A helical protein surface that mixes leucines and tyrosines with charged side chains poses an awkward chemical problem: a binder has to cover the greasy parts without stranding a charge away from water. The site here belonged to a reverse transcriptase zinc-binding domain-containing protein from Cuscuta epithymum, possibly a single domain of it, and the binder was a nanobody. All structures and binding outcomes were computed from models of the pair, not measured.

Target: MDRACTFCYTHIETVAHLFFQCPNTGKIWNEICLWLGVKQHITTLAAAVKCFKKFYAGARIKSKAVRIAMCCTVHTIWKARNKLVFEKKATPSNEIFLQIKLLTYKVLYSLYPPDFITF

Starting nanobody: EVQLVESGGGVVQPGGSLRLSCVASRINFRLSIMAWYRQTPGNQRDWLATIDDDGSTKYADSVKGRFTVSRDNAKNTVYLQMNSLRPEDTALYYCRDLLNNYWGQGTLVTVSS

Co-folded model of the target and the binder:
């Protein structure tokens, strides 16, 4: 059935809450958006998809970087949630942000030289 | 503030070896991607090698097989082992924290006979 969010325990765990609307994960999204210069307000998966299609769909490095970073954000939040649920180990939010940034750059550097990566 | 301090530069004969060190402070070093660059007068900085948090490495074609990047997370240090040095390797060598875009001040390597 429905489960409480493992980060806040005040809302039901839904995709919208877990990844975007929880106070704990919303702060991470805000930091990611500031880092990448994403000005659109993203509070649901549908909003994220619309944003990607409208503003970040192309082959430009920034567009790819934004799409990669958003995927890395979802992935890293899910891993942090599972670590807390199954291992009882919390990951500090600043470490989650740094892990997302790290993973994003690792993917980008597999595709481009470091000097080509500018935001 | 982040601080990167390179050392180990000096004068060496062609064919010789040097090991450069870069000590990082005030960063989360275990979650870092570190790189080495070099610069000759009048030119832009050239990327040489990158090492990520898990130890995976990449190299510029010009240094593959001669240079090896490594890291020691206990000492917050990244290394560049340079073998089979040539006069064209003469340059100022910099380490860089790629995530935070910080640069060290550089260490000079001179290869001359």
């Amino acid at each position: 059935m429905d489960r409480a969010c493992t980060f806040c325990y005040t809302h039901i765990e839904t995709v919208a809450h877990l990844f975007f609307q929880c106070p704990n994960t919303g702060k991470i999204w805000n930091e990611i958006c500031l880092w990448l210069g994403v000005k659109q307000h993203i509070t649901t998966l549908a909003a994220a998809v619309k944003c990607f299609k409208k503003f970040y769909a192309g082959a430009r490095i920034k567009s790819k970087a934004v799409r990669i970073a958003m995927c890395c954000t979802v992935h890293t939040i899910w891993k942090a949630r599972n670590k807390l649920v199954f291992e009882k180990k919390a990951t500090p939010s600043n470490e989650i942000f740094l892990q997302i940034k790290l993973l994003t750059y690792k993917v980008l550097y597999s595709l481009y030289p470091p000097d080509f990566i500018t935001f | 503030e982040v601080q990167l301090v390179e050392s180990g530069g000096g004068v060496v004969q062609p064919g010789g070896s040097l090991r450069l060190s870069c000590v990082a402070s005030r960063i989360n070093f275990r979650l870092s991607i570190m790189a080495w660059y070099r610069q000759t007068p009048g030119n832009q900085r050239d990327w040489l090698a990158t090492i990520d948090d898990d130890g995976s490495t990449k190299y510029a074609d010009s240094v593959k097989g001669r240079f090896t990047v490594s890291r020691d997370n206990a000492k917050n240090t990244v290394y560049l082992q340079m073998n089979s040095l040539r006069p064209e390797d003469t340059a100022l060598y910099y380490c860089r924290d790629l995530l935070n875009n910080y640069w060290g001040q550089g260490t000079l390597v001179t290869v001359s006979s």

Residues are numbered sequentially along each chain, not by an antibody scheme. Changes always refer to the binder, and each candidate was built on and compared with the baseline, the best design up to that point.

The first candidate combined Lys58Leu in CDR2 with Leu99Phe and Asn100Asp in CDR3. Lys58 had hydrogen-bonded to the backbone of target Tyr109. Leu99 had lain against target Leu102 and Tyr105 and made a backbone hydrogen bond to target Lys101, which Asn100 only grazed. Predicted binding was reduced. Phe99 reached target Leu98, but both hydrogen bonds disappeared, as did CDR1's contacts with target Glu95 and Leu98. These losses may have outweighed the added packing.

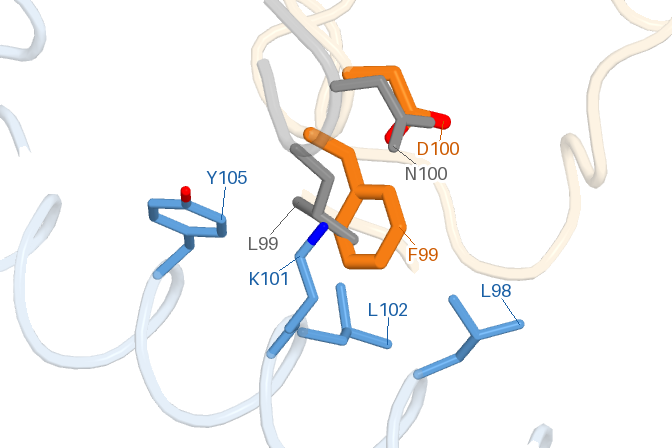
Leu99Phe and Asn100Asp near target Leu98, Lys101, Leu102 and Tyr105, with old side chains gray, new ones orange and target residues blue. Only one of the repeated predictions is pictured each time, with dashes for its possible hydrogen bonds; the text counts only contacts that most of the models share.

Leu99Tyr changed only the leucine beside target Lys101, Leu102 and Tyr105. It was predicted to be damaging. The tyrosine hydrogen-bonded to the backbone of target Leu98, but the bond to Lys101 and the same CDR1 contacts were lost, including binder Arg30's salt bridge to target Glu95. A ring here seemed to displace the neighboring loop.

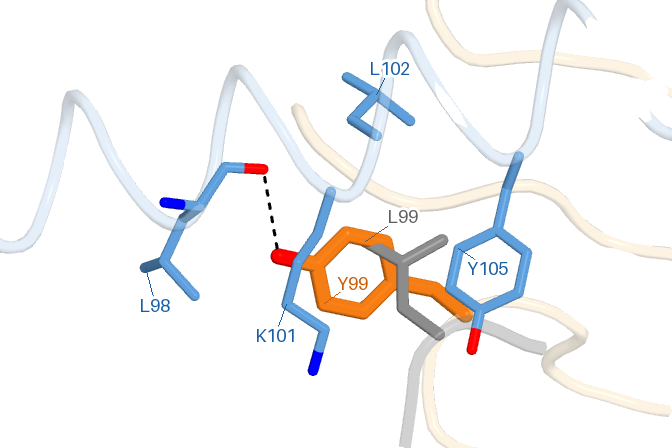
Leu99Tyr among target Leu98, Lys101, Leu102 and Tyr105.

Next came Ile33Phe, Asp53Asn, Leu99Val and Asn100Leu. In CDR1, Ile33 had touched target Leu102, Tyr105 and Tyr109, while Asp53 in CDR2 had met target Leu102 and formed a salt bridge with target Lys106. Predicted binding improved, and this became the baseline. Phe33 extended its packing to Lys106, Asn53 hydrogen-bonded to that lysine, Val99 stayed against the helix, and Leu100 made no lasting contact. Fuller coverage of the helix plausibly helped, though no single change could be credited.

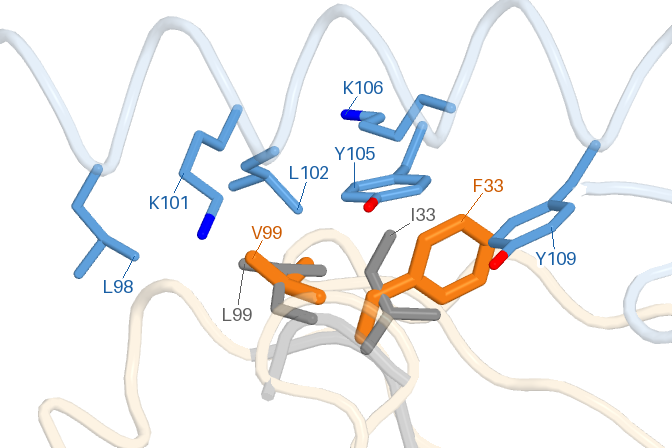
Ile33Phe and Leu99Val with target Leu98, Lys101, Leu102, Tyr105, Lys106 and Tyr109.

Lys58Trp replaced the lysine bonded to the backbone of target Tyr109. The change was predicted to be advantageous and was carried forward. Trp58 lay against target Tyr109 and Pro114, and binder Thr50 gained packing and a hydrogen bond with Tyr109. A broad indole probably suited these two rings better than a flexible, charged chain.

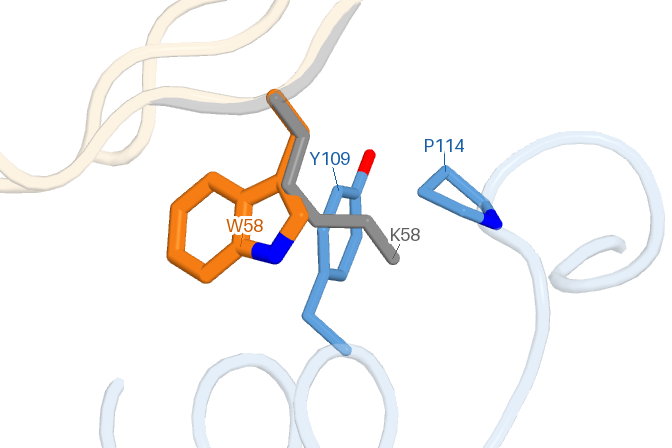
Lys58Trp beside target Tyr109 and Pro114, with the old binder laid onto the new pose.

Phe33Trp, Leu98Val and Leu100Ile were then tried together. Phe33 had spanned target Leu102 through Tyr109, binder Leu98 had touched target Tyr105 and Tyr109, and Leu100 had brushed target Leu98 and Lys101. Predicted binding was sharply reduced. Binder positions 31, 33 and 53 all lost target Leu102, and Val98 kept only Tyr105. The larger ring may have pried the loops off the helix, though the shorter valine could also have contributed.

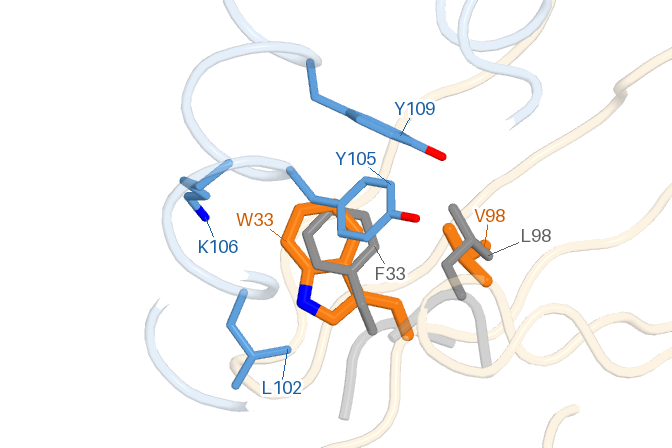
Phe33Trp and Leu98Val near target Leu102, Tyr105, Lys106 and Tyr109.

Asp52Trp, Asn53Trp and Asp54Trp rewrote the CDR2 cluster that held target Lys106 through two salt bridges and a hydrogen bond. The set was predicted to be severely damaging. No reliable binding arrangement emerged, perhaps because three bulky rings crowded the lysine while removing its polar partners.

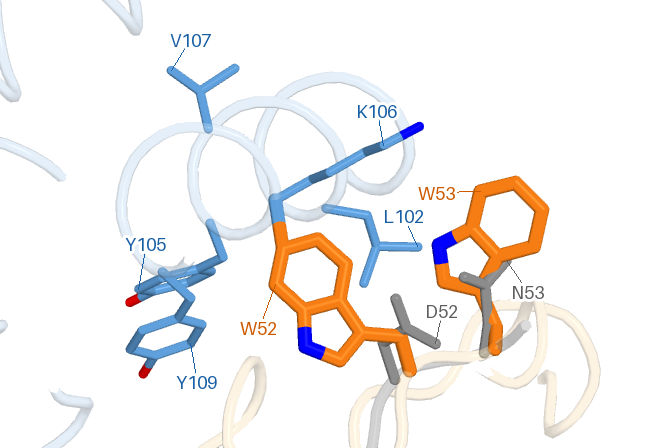
Asp52Trp and Asn53Trp near target Leu102, Tyr105, Lys106, Val107 and Tyr109.

Arg30Asp reversed the charge of a CDR1 residue that by now had no stable target contact. Predicted binding was essentially unchanged, and the baseline stood. The aspartate found no partner either, suggesting that the earlier salt bridge to target Glu95 was dispensable.

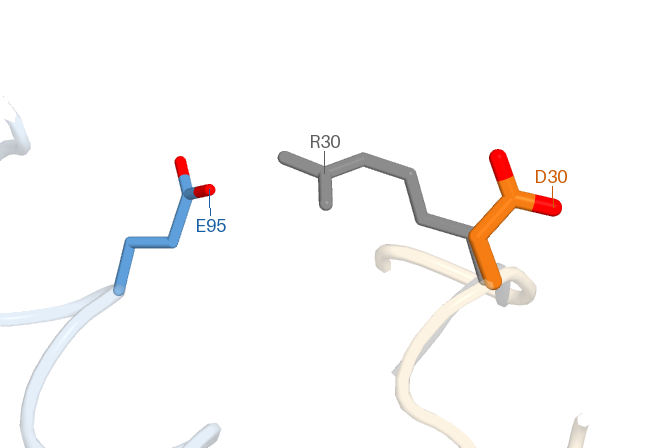
Arg30Asp and target Glu95.

Val99Phe enlarged a residue that rested on target Leu98, Lys101 and Leu102, with a backbone hydrogen bond to Lys101. Predicted binding was reduced. The phenylalanine kept all of this and added target Tyr105, while binder Leu31 lost target Gln99. The contacts hardly explained the result, but it matched the earlier rings at this position.

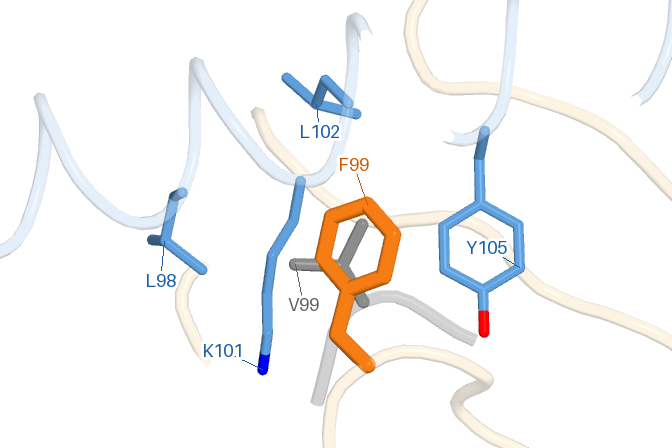
Val99Phe among target Leu98, Lys101, Leu102 and Tyr105.

Phe33Gln put an amide in place of the ring touching target Leu102, Tyr105, Lys106 and Tyr109. This was predicted to be highly damaging. The complex could not be modeled with confidence, and a polar group was probably a poor cover for this largely nonpolar patch.

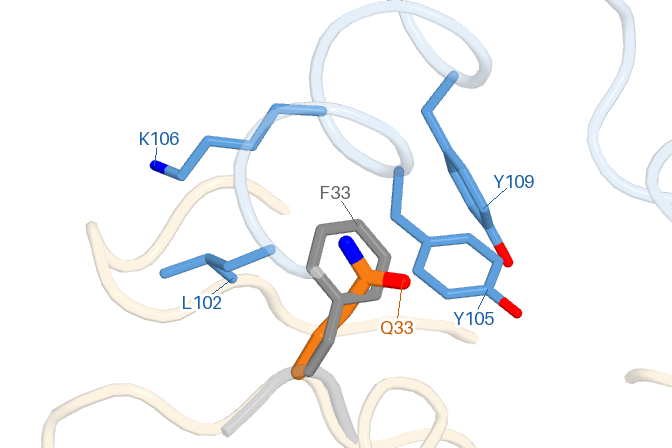
Phe33Gln, laid onto the earlier pose, with target Leu102, Tyr105, Lys106 and Tyr109.

Another candidate carried Leu31Gly, Asp52Glu and Asn53Lys. Leu31 had contacted target Leu98, Gln99 and Leu102, and the other two had engaged target Lys106. Predicted binding was greatly reduced, with no trustworthy pose. Stripping away a hydrophobic side chain and setting one lysine beside another were both plausible causes.

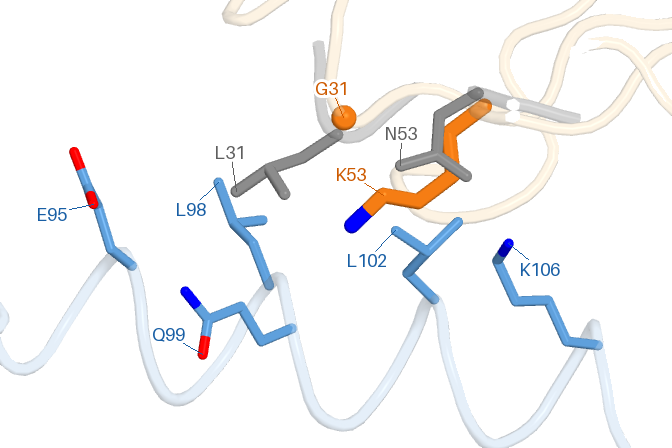
Asn53Lys and Leu31Gly, laid onto the earlier pose, near target Glu95, Leu98, Gln99, Leu102 and Lys106.

Leu31Ile, Phe33Leu, Thr50Asn and Leu100Val altered the two CDR1 residues on the helix, the hydrogen-bond partner of target Tyr109, and a residue skimming target Leu98 and Lys101. Together they were predicted to be tolerated, and the baseline stayed. Ile31 and Asn50 preserved their predecessors' contacts, Leu33 retained only the two target tyrosines, and Val100 settled on target Leu98. Keeping each position's chemical character probably limited the cost.

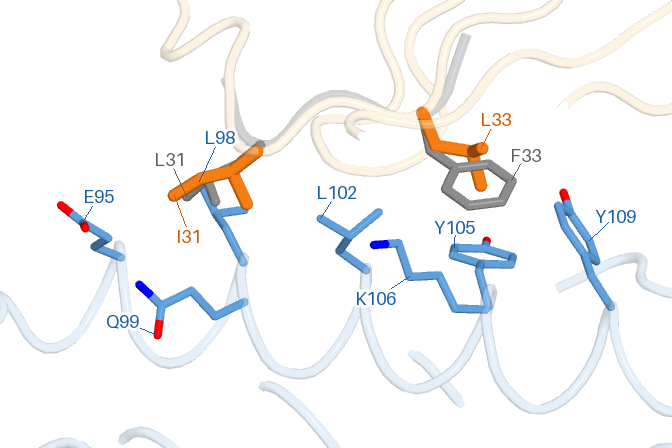
Leu31Ile and Phe33Leu with target Glu95, Leu98, Gln99, Leu102, Tyr105, Lys106 and Tyr109.

Phe33Tyr added one hydroxyl to the ring nestled among target Leu102, Tyr105, Lys106 and Tyr109. The change was predicted to be severely damaging, and no convincing complex formed. The hydroxyl may have had neither room nor a hydrogen-bond partner there.

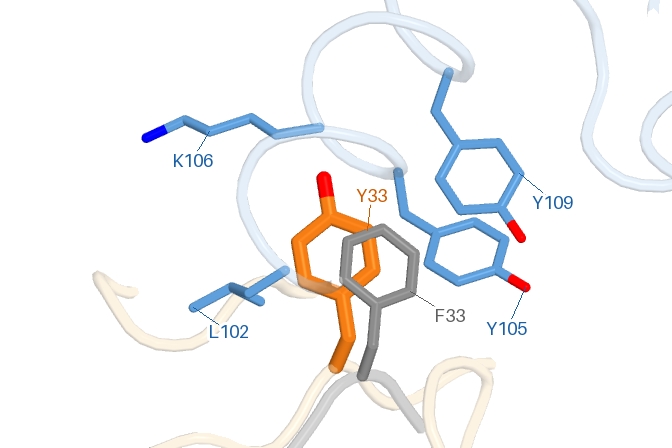
Phe33Tyr among target Leu102, Tyr105, Lys106 and Tyr109.

Arg30Tyr, Leu98Phe and Leu100Tyr introduced three rings. Arg30 had been free of the target, binder Leu98 had met target Tyr105 and Tyr109, and Leu100 had made only glancing contact. Predicted binding improved, giving a new baseline. Phe98 touched target Tyr105 and Ile117 and made a backbone hydrogen bond to target Lys101. Tyr100 covered target Leu98, Tyr30 grazed target Leu102, and binder Arg96 bonded to the backbone of target Phe119. Reaching both the helix and the terminal loop likely helped, although the changes were not separated.

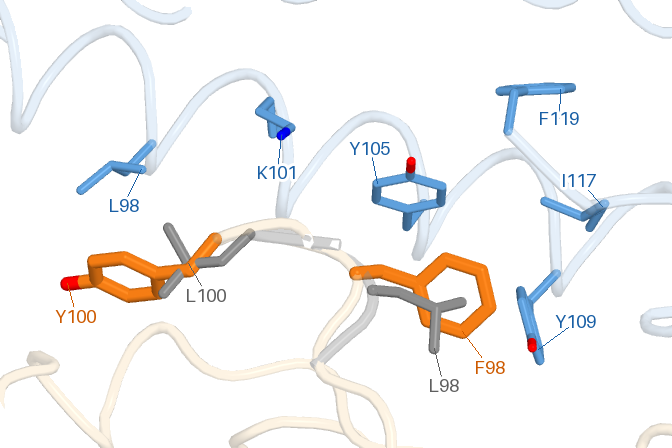
Leu98Phe and Leu100Tyr with target Leu98, Lys101, Tyr105, Tyr109, Ile117 and Phe119.

Phe33Ile, Asp52Thr, Asn53His and Phe98Tyr changed both phenylalanines flanking target Tyr105 and two partners of target Lys106. Predicted binding was much reduced, and the pose became uncertain. Isoleucine had served at position 33 in the starting design, so the other changes or their combination may have been responsible.

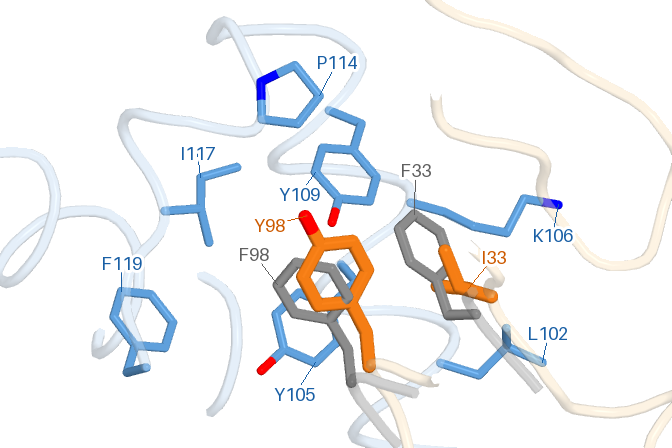
Phe33Ile and Phe98Tyr near target Leu102, Tyr105, Lys106, Tyr109, Pro114, Ile117 and Phe119.

Tyr30Met, Phe33Lys, Phe98Gln and Val99Ser replaced a marginal contact with target Leu102 and three residues packed along the helix. The combination was predicted to be strongly damaging. No dependable pose was found, presumably because so much nonpolar surface had turned polar or charged.

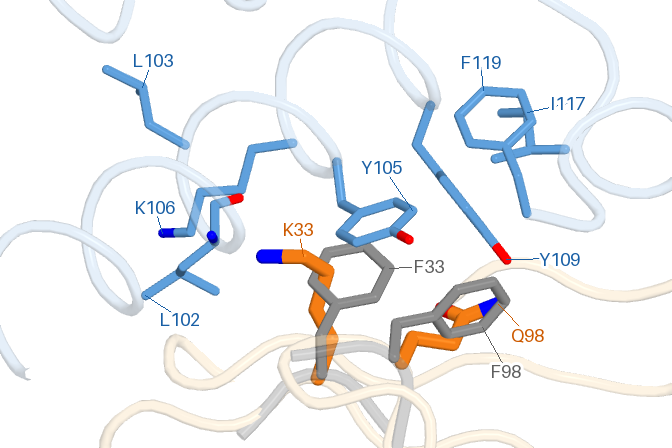
Phe33Lys and Phe98Gln, laid onto the earlier pose, near target Leu102, Leu103, Tyr105, Lys106, Tyr109, Ile117 and Phe119.

Asp52Gly removed a side chain that formed a salt bridge with target Lys106. It was predicted to be tolerated, without displacing the baseline. Gly52 made no persistent contact, and binder Asp54 lost its salt bridge too. These ion pairs apparently contributed little, perhaps because water competed for them.

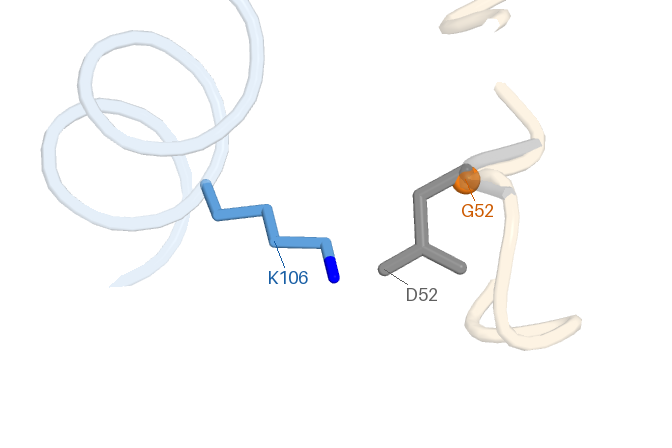
Asp52Gly and target Lys106.

The best design overall carried Arg30Tyr, Ile33Phe, Asp53Asn, Lys58Trp, Leu98Phe, Leu99Val and Asn100Tyr. Its predicted binding was greatly improved over the start, with a confidently modeled interface.

Final nanobody: EVQLVESGGGVVQPGGSLRLSCVASRINFYLSFMAWYRQTPGNQRDWLATIDNDGSTWYADSVKGRFTVSRDNAKNTVYLQMNSLRPEDTALYYCRDFVYNYWGQGTLVTVSS

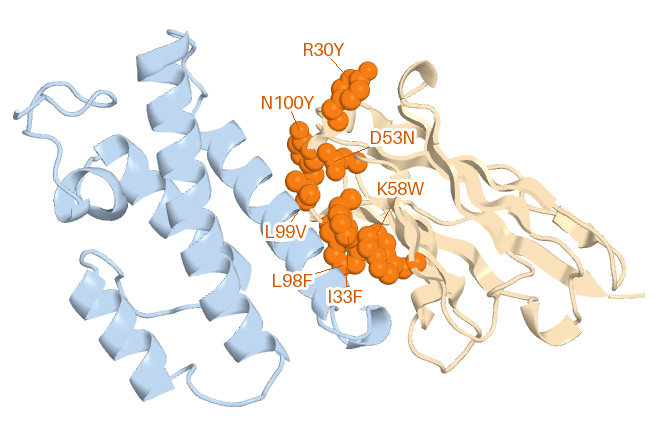
The whole final complex, with the target pale blue, the binder pale orange and side chains that differ from the start as orange spheres.

The predictions favored a close, nonpolar fit along target Leu98, Leu102, Tyr105 and Tyr109. At binder position 33 they favored phenylalanine, with leucine tolerated in one combination and tyrosine or glutamine strongly disfavored. Position 58 suited tryptophan against target Tyr109 and Pro114, supported by a small hydrogen-bonding residue at 50. Positions 31 and 99 suited aliphatic side chains, while rings at 98 and 100 were favored as part of a group. Around target Lys106, small polar residues were accommodated and the salt bridges appeared optional. The models argued against rings at 99, polar groups at 33, and combinations that brought bulk or positive charge to positions 52 to 54.